# Mutating a nanobody against a Flavobacteriaceae plasmid stabilization protein

The starting design is a 125-residue nanobody (VHH) that sits against a mostly helical face of a plasmid stabilization protein from Flavobacteriaceae. All structures and binding effects described here are computed; none are measured.

Target sequence: MKVVWTQKAESSFVGIVEYLEVMWDVNIAVRFVDNVDQTIASIRKNPEMFKISDYDRVSRAAFITKHTTMFYRVLEDIIEIELFWGNFDDPAKMESFFKS

Starting binder: QVQLQESGGGLVQAGGSLRLSCAASGRPLRFLQVGWFRQAPGKEREFVAAIMAVLSITKYVDSVKGRFTISRDNSKNTVYLEMNSLKPEDTAVYYCGAEELSPRLGIDPEDYDYWGQGTQVTVSS

Computed backbone of the complex, before any changes:
Amino acid sequence: MKVVWTQKAESSFVGIVEYLEVMWDVNIAVRFVDNVDQTIASIRKNPEMFKISDYDRVSRAAFITKHTTMFYRVLEDIIEIELFWGNFDDPAKMESFFKS
Amino acid sequence: QVQLQESGGGLVQAGGSLRLSCAASGRPLRFLQVGWFRQAPGKEREFVAAIMAVLSITKYVDSVKGRFTISRDNSKNTVYLEMNSLKPEDTAVYYCGAEELSPRLGIDPEDYDYWGQGTQVTVSS
């Protein structure tokens, strides 16, 4: 299936990557990028593996980490990445950032 | 609406060095992946190196590992290819390609929608 990104998805992804690099370190940012890549690969194999989110009742919420969510839609032959969302206001939450 | 301009090509003896530049306009590099490809006469355009410009996540074809380094300067909106220990088989027209960022760097020319005009690199024996 083809994967496409909205402008909002691109901007929020870049924002999270830059936040993680500046506020923590580059290795955490690289691991986030790897987690996103692996999650997208899983969604390509099973587009409906994540449930429809209460956020907008149309998009599915893929949990990248405990604190980071990727919202996407499944169109007939397209996976559309809508937005990345993260909660980074609690430093204790960063220790669990990469736990599944 | 990304425009790319390569520069820095030329003639160099085997074992020499060159630095290629890829100046981008129309979009900040932080939203792009940028790749270097090369095309020798009678051959298809082949992958050399790529970078995710928001971070220094890079990928290289095996034949250039340890000799070539891709890097970026986001303030100049420019990507570089530092080529060391050049060999005659590195002779080609070098193209930079750009595409919207992806968590997985593209290694095929068809992964990139925007291209520069190319710069000739010639390595004499």

Residues are numbered sequentially along each chain, with no antibody numbering scheme. The binder's CDR1 lies over target V14 and forms salt bridges with E10 and E18. CDR2 covers a largely nonpolar stretch from target V14 to V33. CDR3 reaches target W5, F13, V36 and D37, and places the binder's E100 near target E10.

Each variant is built on the baseline, the best design so far, and compared with it.

## Variant 1: L55G

Problem: Binder L55, in CDR2, rests against target V17, E21 and A29. Would L55G be predicted to tighten or loosen the grip?

Solution: Loosen it, so the baseline stays. The variant has no reliable pose. Glycine removes the side chain and makes the backbone more flexible, probably leaving this greasy patch uncovered.

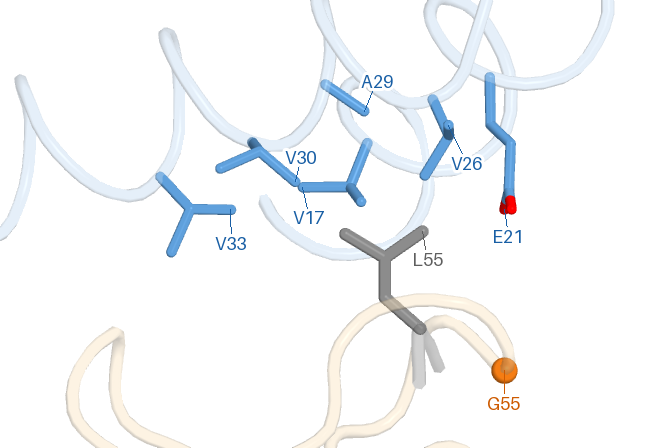
Binder mutation L55G, with the old side chain in gray, the new residue in orange and target V17, E21, V26, A29, V30 and V33 in blue. Here and below, any dashes link polar atoms that lie close in one sampled model; the text counts only contacts that most of the models share.

## Variant 2: F31S and I57V

Problem: Binder F31, in CDR1, touches target V14, while I57, in CDR2, touches V30 and V33. Do F31S and I57V cost us any predicted binding?

Solution: Yes, a great deal, and neither is kept. The binder cannot be placed with confidence. Both mutations shrink side chains that cover target valines, a plausible cause, but this variant cannot apportion the loss.

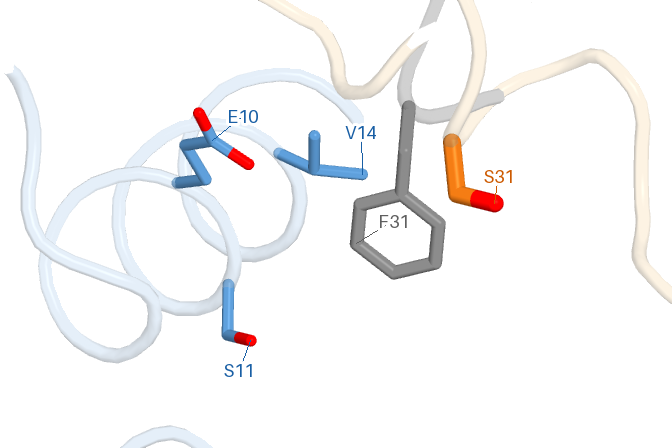
F31S beside target E10, S11 and V14.

## Variant 3: P103Q

Problem: Binder P103, in CDR3, nestles against target W5, V36 and D37. How does P103Q stack up against the baseline on predicted binding?

Solution: Far behind it, with no dependable pose, so proline stays. Its compact ring both stiffens the loop and offers a nonpolar surface to tryptophan and valine. Flexible, polar glutamine likely does neither job well.

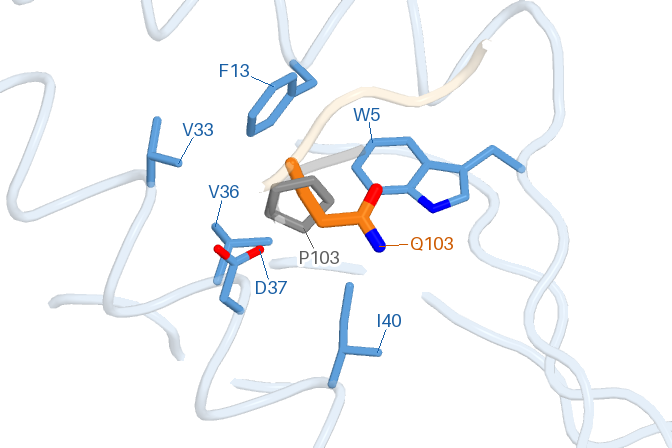
P103Q among target W5, F13, V33, V36, D37 and I40.

## Variant 4: R30K and Y112F

Problem: Binder R30, in CDR1, leans on target V14 and pairs with E18. Binder Y112, in CDR3, has no lasting target contact. Is the R30K and Y112F variant predicted to enhance binding?

Solution: Yes, and it becomes the baseline. K30 only grazes target V14, without the salt bridge, and F112 makes no steady contact. Elsewhere, binder V54 gains target F13, L101 gains E10 and P103 gains I40, while binder M52 loses target V33, V54 loses E18 and I57 loses V30. The binder may be settling into a better position, but neither mutation can be credited alone.

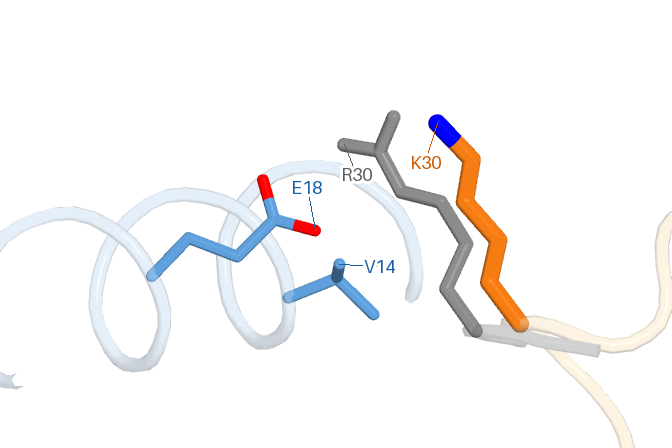
R30K beside target V14 and E18.

## Variant 5: F31R and S102N

Problem: Binder F31 now lies against target E10 and V14, and S102, in CDR3, brushes W5. What happens to predicted binding if we go with F31R and S102N?

Solution: It gets much weaker, and both are dropped. No convincing pose emerges. Arginine might seem suited to target E10, but it probably covers V14 less well than an aromatic ring. The larger asparagine at 102 could also contribute.

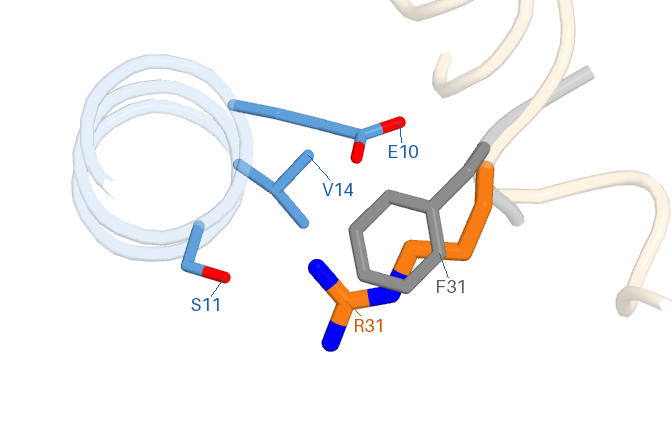
F31R beside target E10, S11 and V14.

## Variant 6: F31Y

Problem: Binder F31 contacts target E10 and V14. Would F31Y be expected to tighten or loosen the grip?

Solution: Tighten it, and Y31 joins the baseline. Tyrosine keeps both contacts and adds target S11, while binder L55 picks up target V33. The ring likely continues to shield the valine, with the hydroxyl suiting the polar residues alongside.

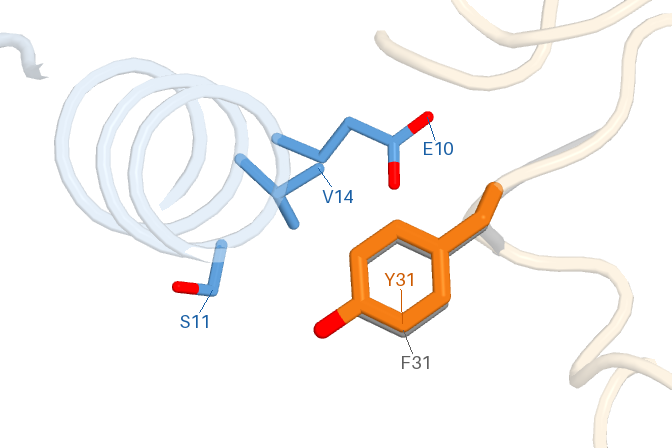
F31Y beside target E10, S11 and V14.

## Variant 7: R27E

Problem: Binder R27, in CDR1, forms a salt bridge with target E10. Does R27E cost us anything in predicted binding?

Solution: Yes, heavily, so arginine remains. The variant has no trustworthy pose. Reversing the charge probably turns attraction to target E10 into repulsion, where the binder's E100 already brings a negative charge.

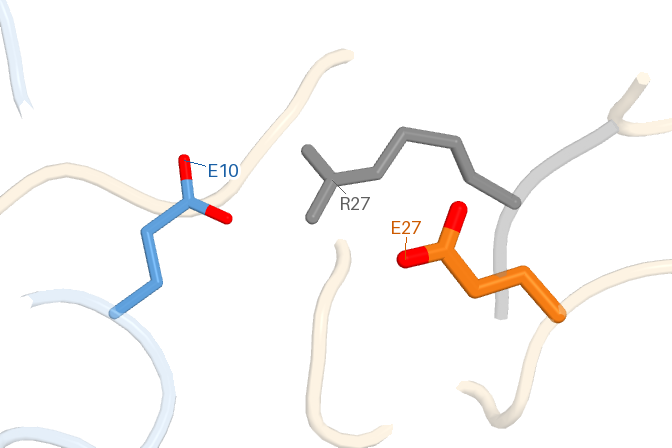
R27E beside target E10.

## Variant 8: Y31F and S102A

Problem: Binder Y31 covers target E10, S11 and V14, and S102 lightly touches W5. How does the Y31F and S102A variant compare with the baseline on predicted binding?

Solution: Roughly level, and the baseline keeps Y31 and S102. F31 holds target E10 and V14 but gives up S11, and A102 has no steady contact. The ring seems to matter more than its hydroxyl, although alanine could be offsetting a loss from removing that hydroxyl.

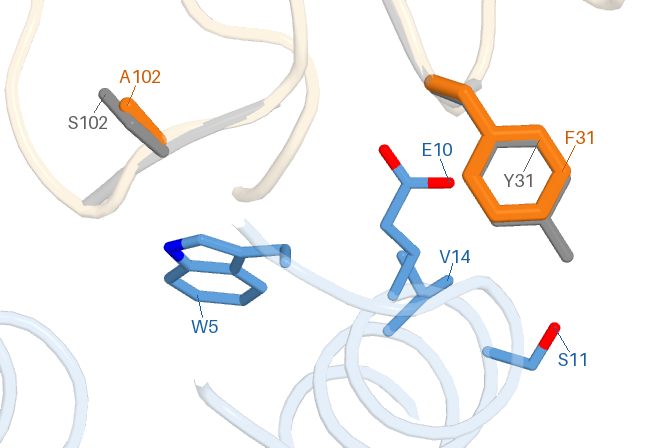
Y31F and S102A with target W5, E10, S11 and V14.

## Variant 9: L105F

Problem: Binder L105, in CDR3, makes no consistent contact with the target. Is L105F predicted to enhance binding?

Solution: No, it sharply reduces predicted binding and is not kept. The pose becomes uncertain, and the contacts offer no explanation. One possibility is that the bulky ring disturbs the loop carrying binder P103 and R104.

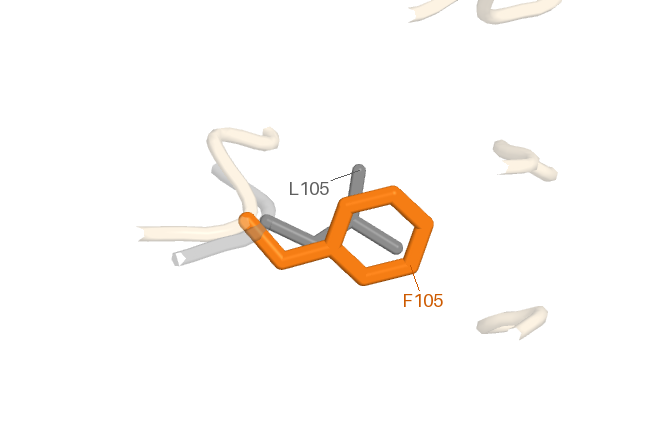
L105F, with no target residue close enough to draw.

## Variant 10: L101R

Problem: Binder L101, in CDR3, presses against target E10 and F13. What happens to predicted binding with L101R?

Solution: It falls steeply, so leucine stays. The model finds no secure placement. Although target E10 is close, this position also faces F13, and a charged group is probably a poor substitute for leucine's nonpolar packing.

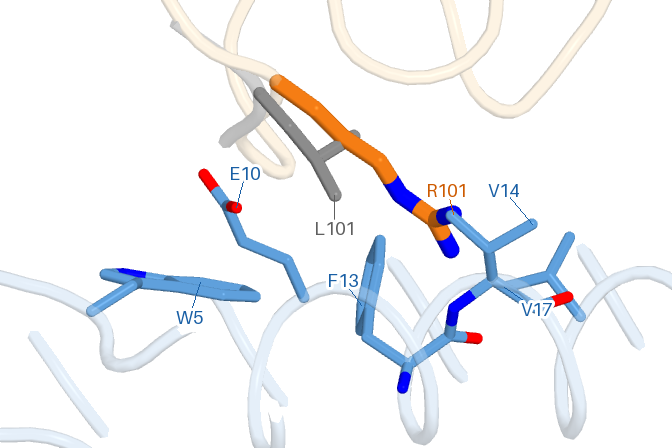
L101R, with the variant laid onto the earlier design's pose, near target W5, E10, F13, V14 and V17.

## Variant 11: L101A

Problem: The baseline's L101 sits on target E10 and F13. Would L101A tighten or loosen the modelled grip?

Solution: Loosen it greatly, and leucine is again retained. A101 only skims target E10 and V14. Binder P103 takes up contact with target F13, but Y31 loses E10 and R104 loses its salt bridge to D37. Taken with L101R, this suggests that the position needs both bulk and nonpolar character.

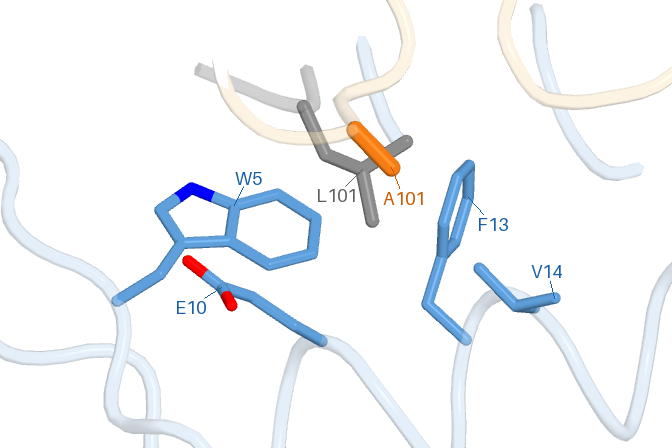
L101A near target W5, E10, F13 and V14.

## Variant 12: E100R

Problem: Binder E100, in CDR3, lies close to target E10, which carries the same charge. Does E100R cost us any predicted binding?

Solution: No, it gains some and becomes the baseline. R100 forms a salt bridge with target E10, with no other contact changes. Replacing repulsion with attraction is the likely reason, and it mirrors the result for R27E.

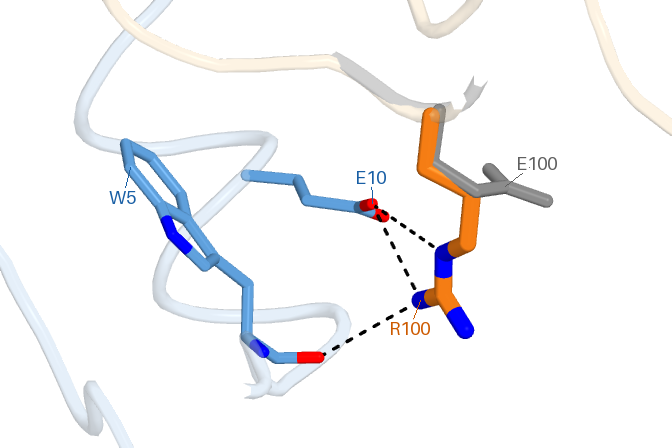
E100R beside target W5 and E10.

## Variant 13: L105F

Problem: With R100 in place, binder L105 still has no steady target contact. How does L105F stack up against this baseline on predicted binding?

Solution: Far behind it, and the mutation is set aside. Again there is no reliable pose and no contact to explain the loss. The new salt bridge does not appear to make phenylalanine tolerable here.

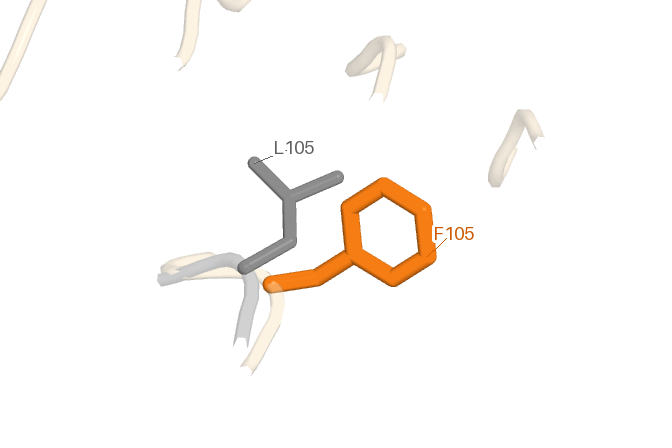
L105F, with no target residue within drawing range.

## Variant 14: G106R

Problem: Binder G106, in CDR3, has no regular contact with the target. Does G106R enhance predicted binding?

Solution: No, it reduces it, so glycine stays. R106 does form a salt bridge with target D37, and binder L101 and L105 gain target V14 and V33, respectively. However, binder P103 loses target I40, and R104 no longer lies snugly against D37. The loop probably rearranges at a cost that the extra charge pair cannot repay.

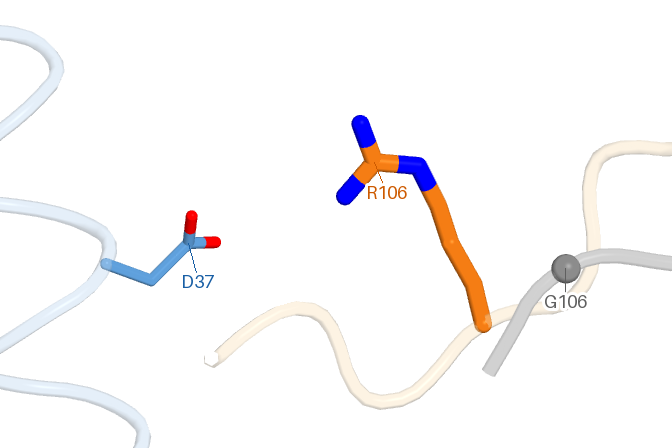
G106R beside target D37, with the old binder laid onto the new pose.

## Variant 15: L105F and P109E

Problem: Neither binder L105 nor P109, both in CDR3, touches the target consistently. What happens to predicted binding if we go with L105F and P109E?

Solution: It gets much weaker, and neither is carried forward. The new residues make no steady contact either, yet binder V54 loses target F13 and P103 loses I40, suggesting an indirect shift. L105F alone gives a large predicted loss, so the effect of P109E remains unclear.

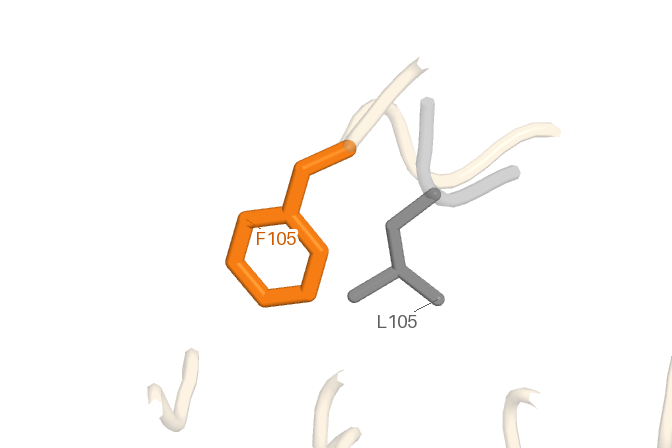
L105F, with no target residue near enough to show.

## Variant 16: V54P

Problem: Binder V54, in CDR2, fits against target F13, V14 and V17. Would V54P be predicted to tighten or loosen the grip?

Solution: Loosen it, so valine is kept. P54 retains target V14 and V17 but loses F13. Binder I57 regains target V30, while R104 loses its packing against D37. Proline is also nonpolar, so the likely difficulty is its shape or its constraint on the backbone.

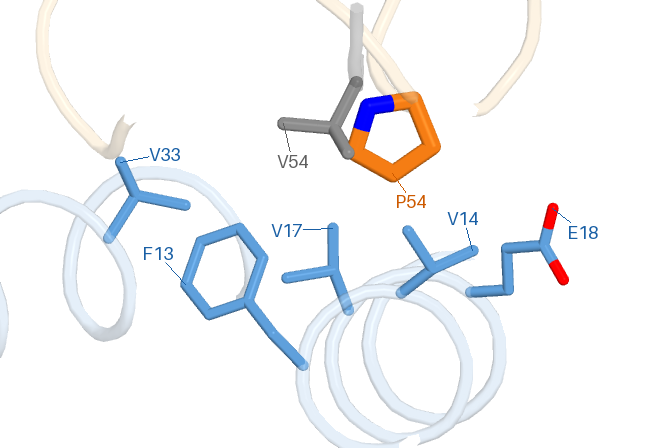
V54P among target F13, V14, V17, E18 and V33.

## Variant 17: Y31S

Problem: Binder Y31 spans target E10, S11 and V14. Does Y31S cost us anything in predicted binding?

Solution: Yes, a great deal, and tyrosine stays. No credible pose is found. Serine keeps a hydroxyl but lacks the ring and its reach. This single mutation supports the inference that position 31 needs an aromatic surface over target V14.

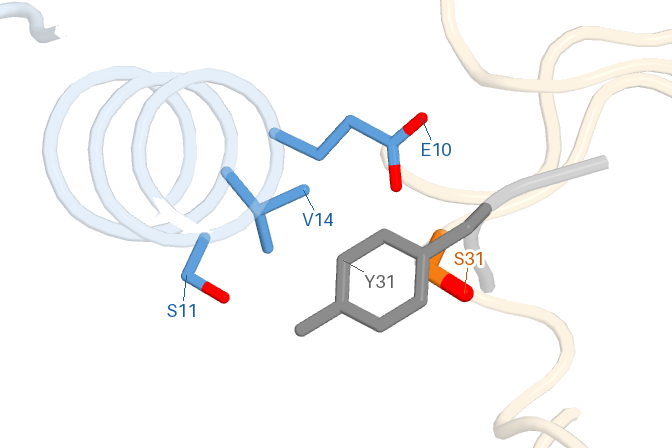
Y31S beside target E10, S11 and V14.

## The resulting design

The best design overall is variant 12, which carries R30K, F31Y, E100R and Y112F. It is predicted to bind far better than the start, although its modelled interface is only moderately confident.

Final binder: QVQLQESGGGLVQAGGSLRLSCAASGRPLKYLQVGWFRQAPGKEREFVAAIMAVLSITKYVDSVKGRFTISRDNSKNTVYLEMNSLKPEDTAVYYCGAERLSPRLGIDPEDFDYWGQGTQVTVSS

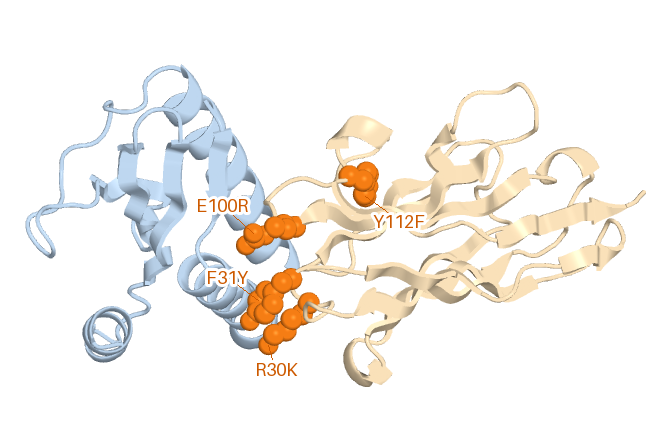
The whole final complex, with the target in pale blue, the binder in pale orange and side chains that differ from the start as orange spheres.

## What this target wants from a binder

The predictions favor close nonpolar packing across the target's helices. Binder V54 covers target F13, V14 and V17, and L55 covers V17, E21, A29 and V30. L101 supplies aliphatic bulk against target W5, E10 and F13, while compact P103 fits against W5, V36, D37 and I40. Position 31 does best with an aromatic ring over target V14. Tyrosine also reaches S11, though phenylalanine may serve nearly as well.

They also favor well-placed positive charges: binder R27 and R100 toward target E10, and R104 toward D37. The starting salt bridge to target E18 appears dispensable.

The predictions argue against acidic residues near target E10, small side chains at binder positions 31, 55 and 101, proline at 54 and glutamine at 103. A nearby target acid is not reason enough to add arginine, as L101R and G106R suggest. Phenylalanine at 105 is disfavored in every variant that carries it, so even a loop residue without steady target contact may be costly to change.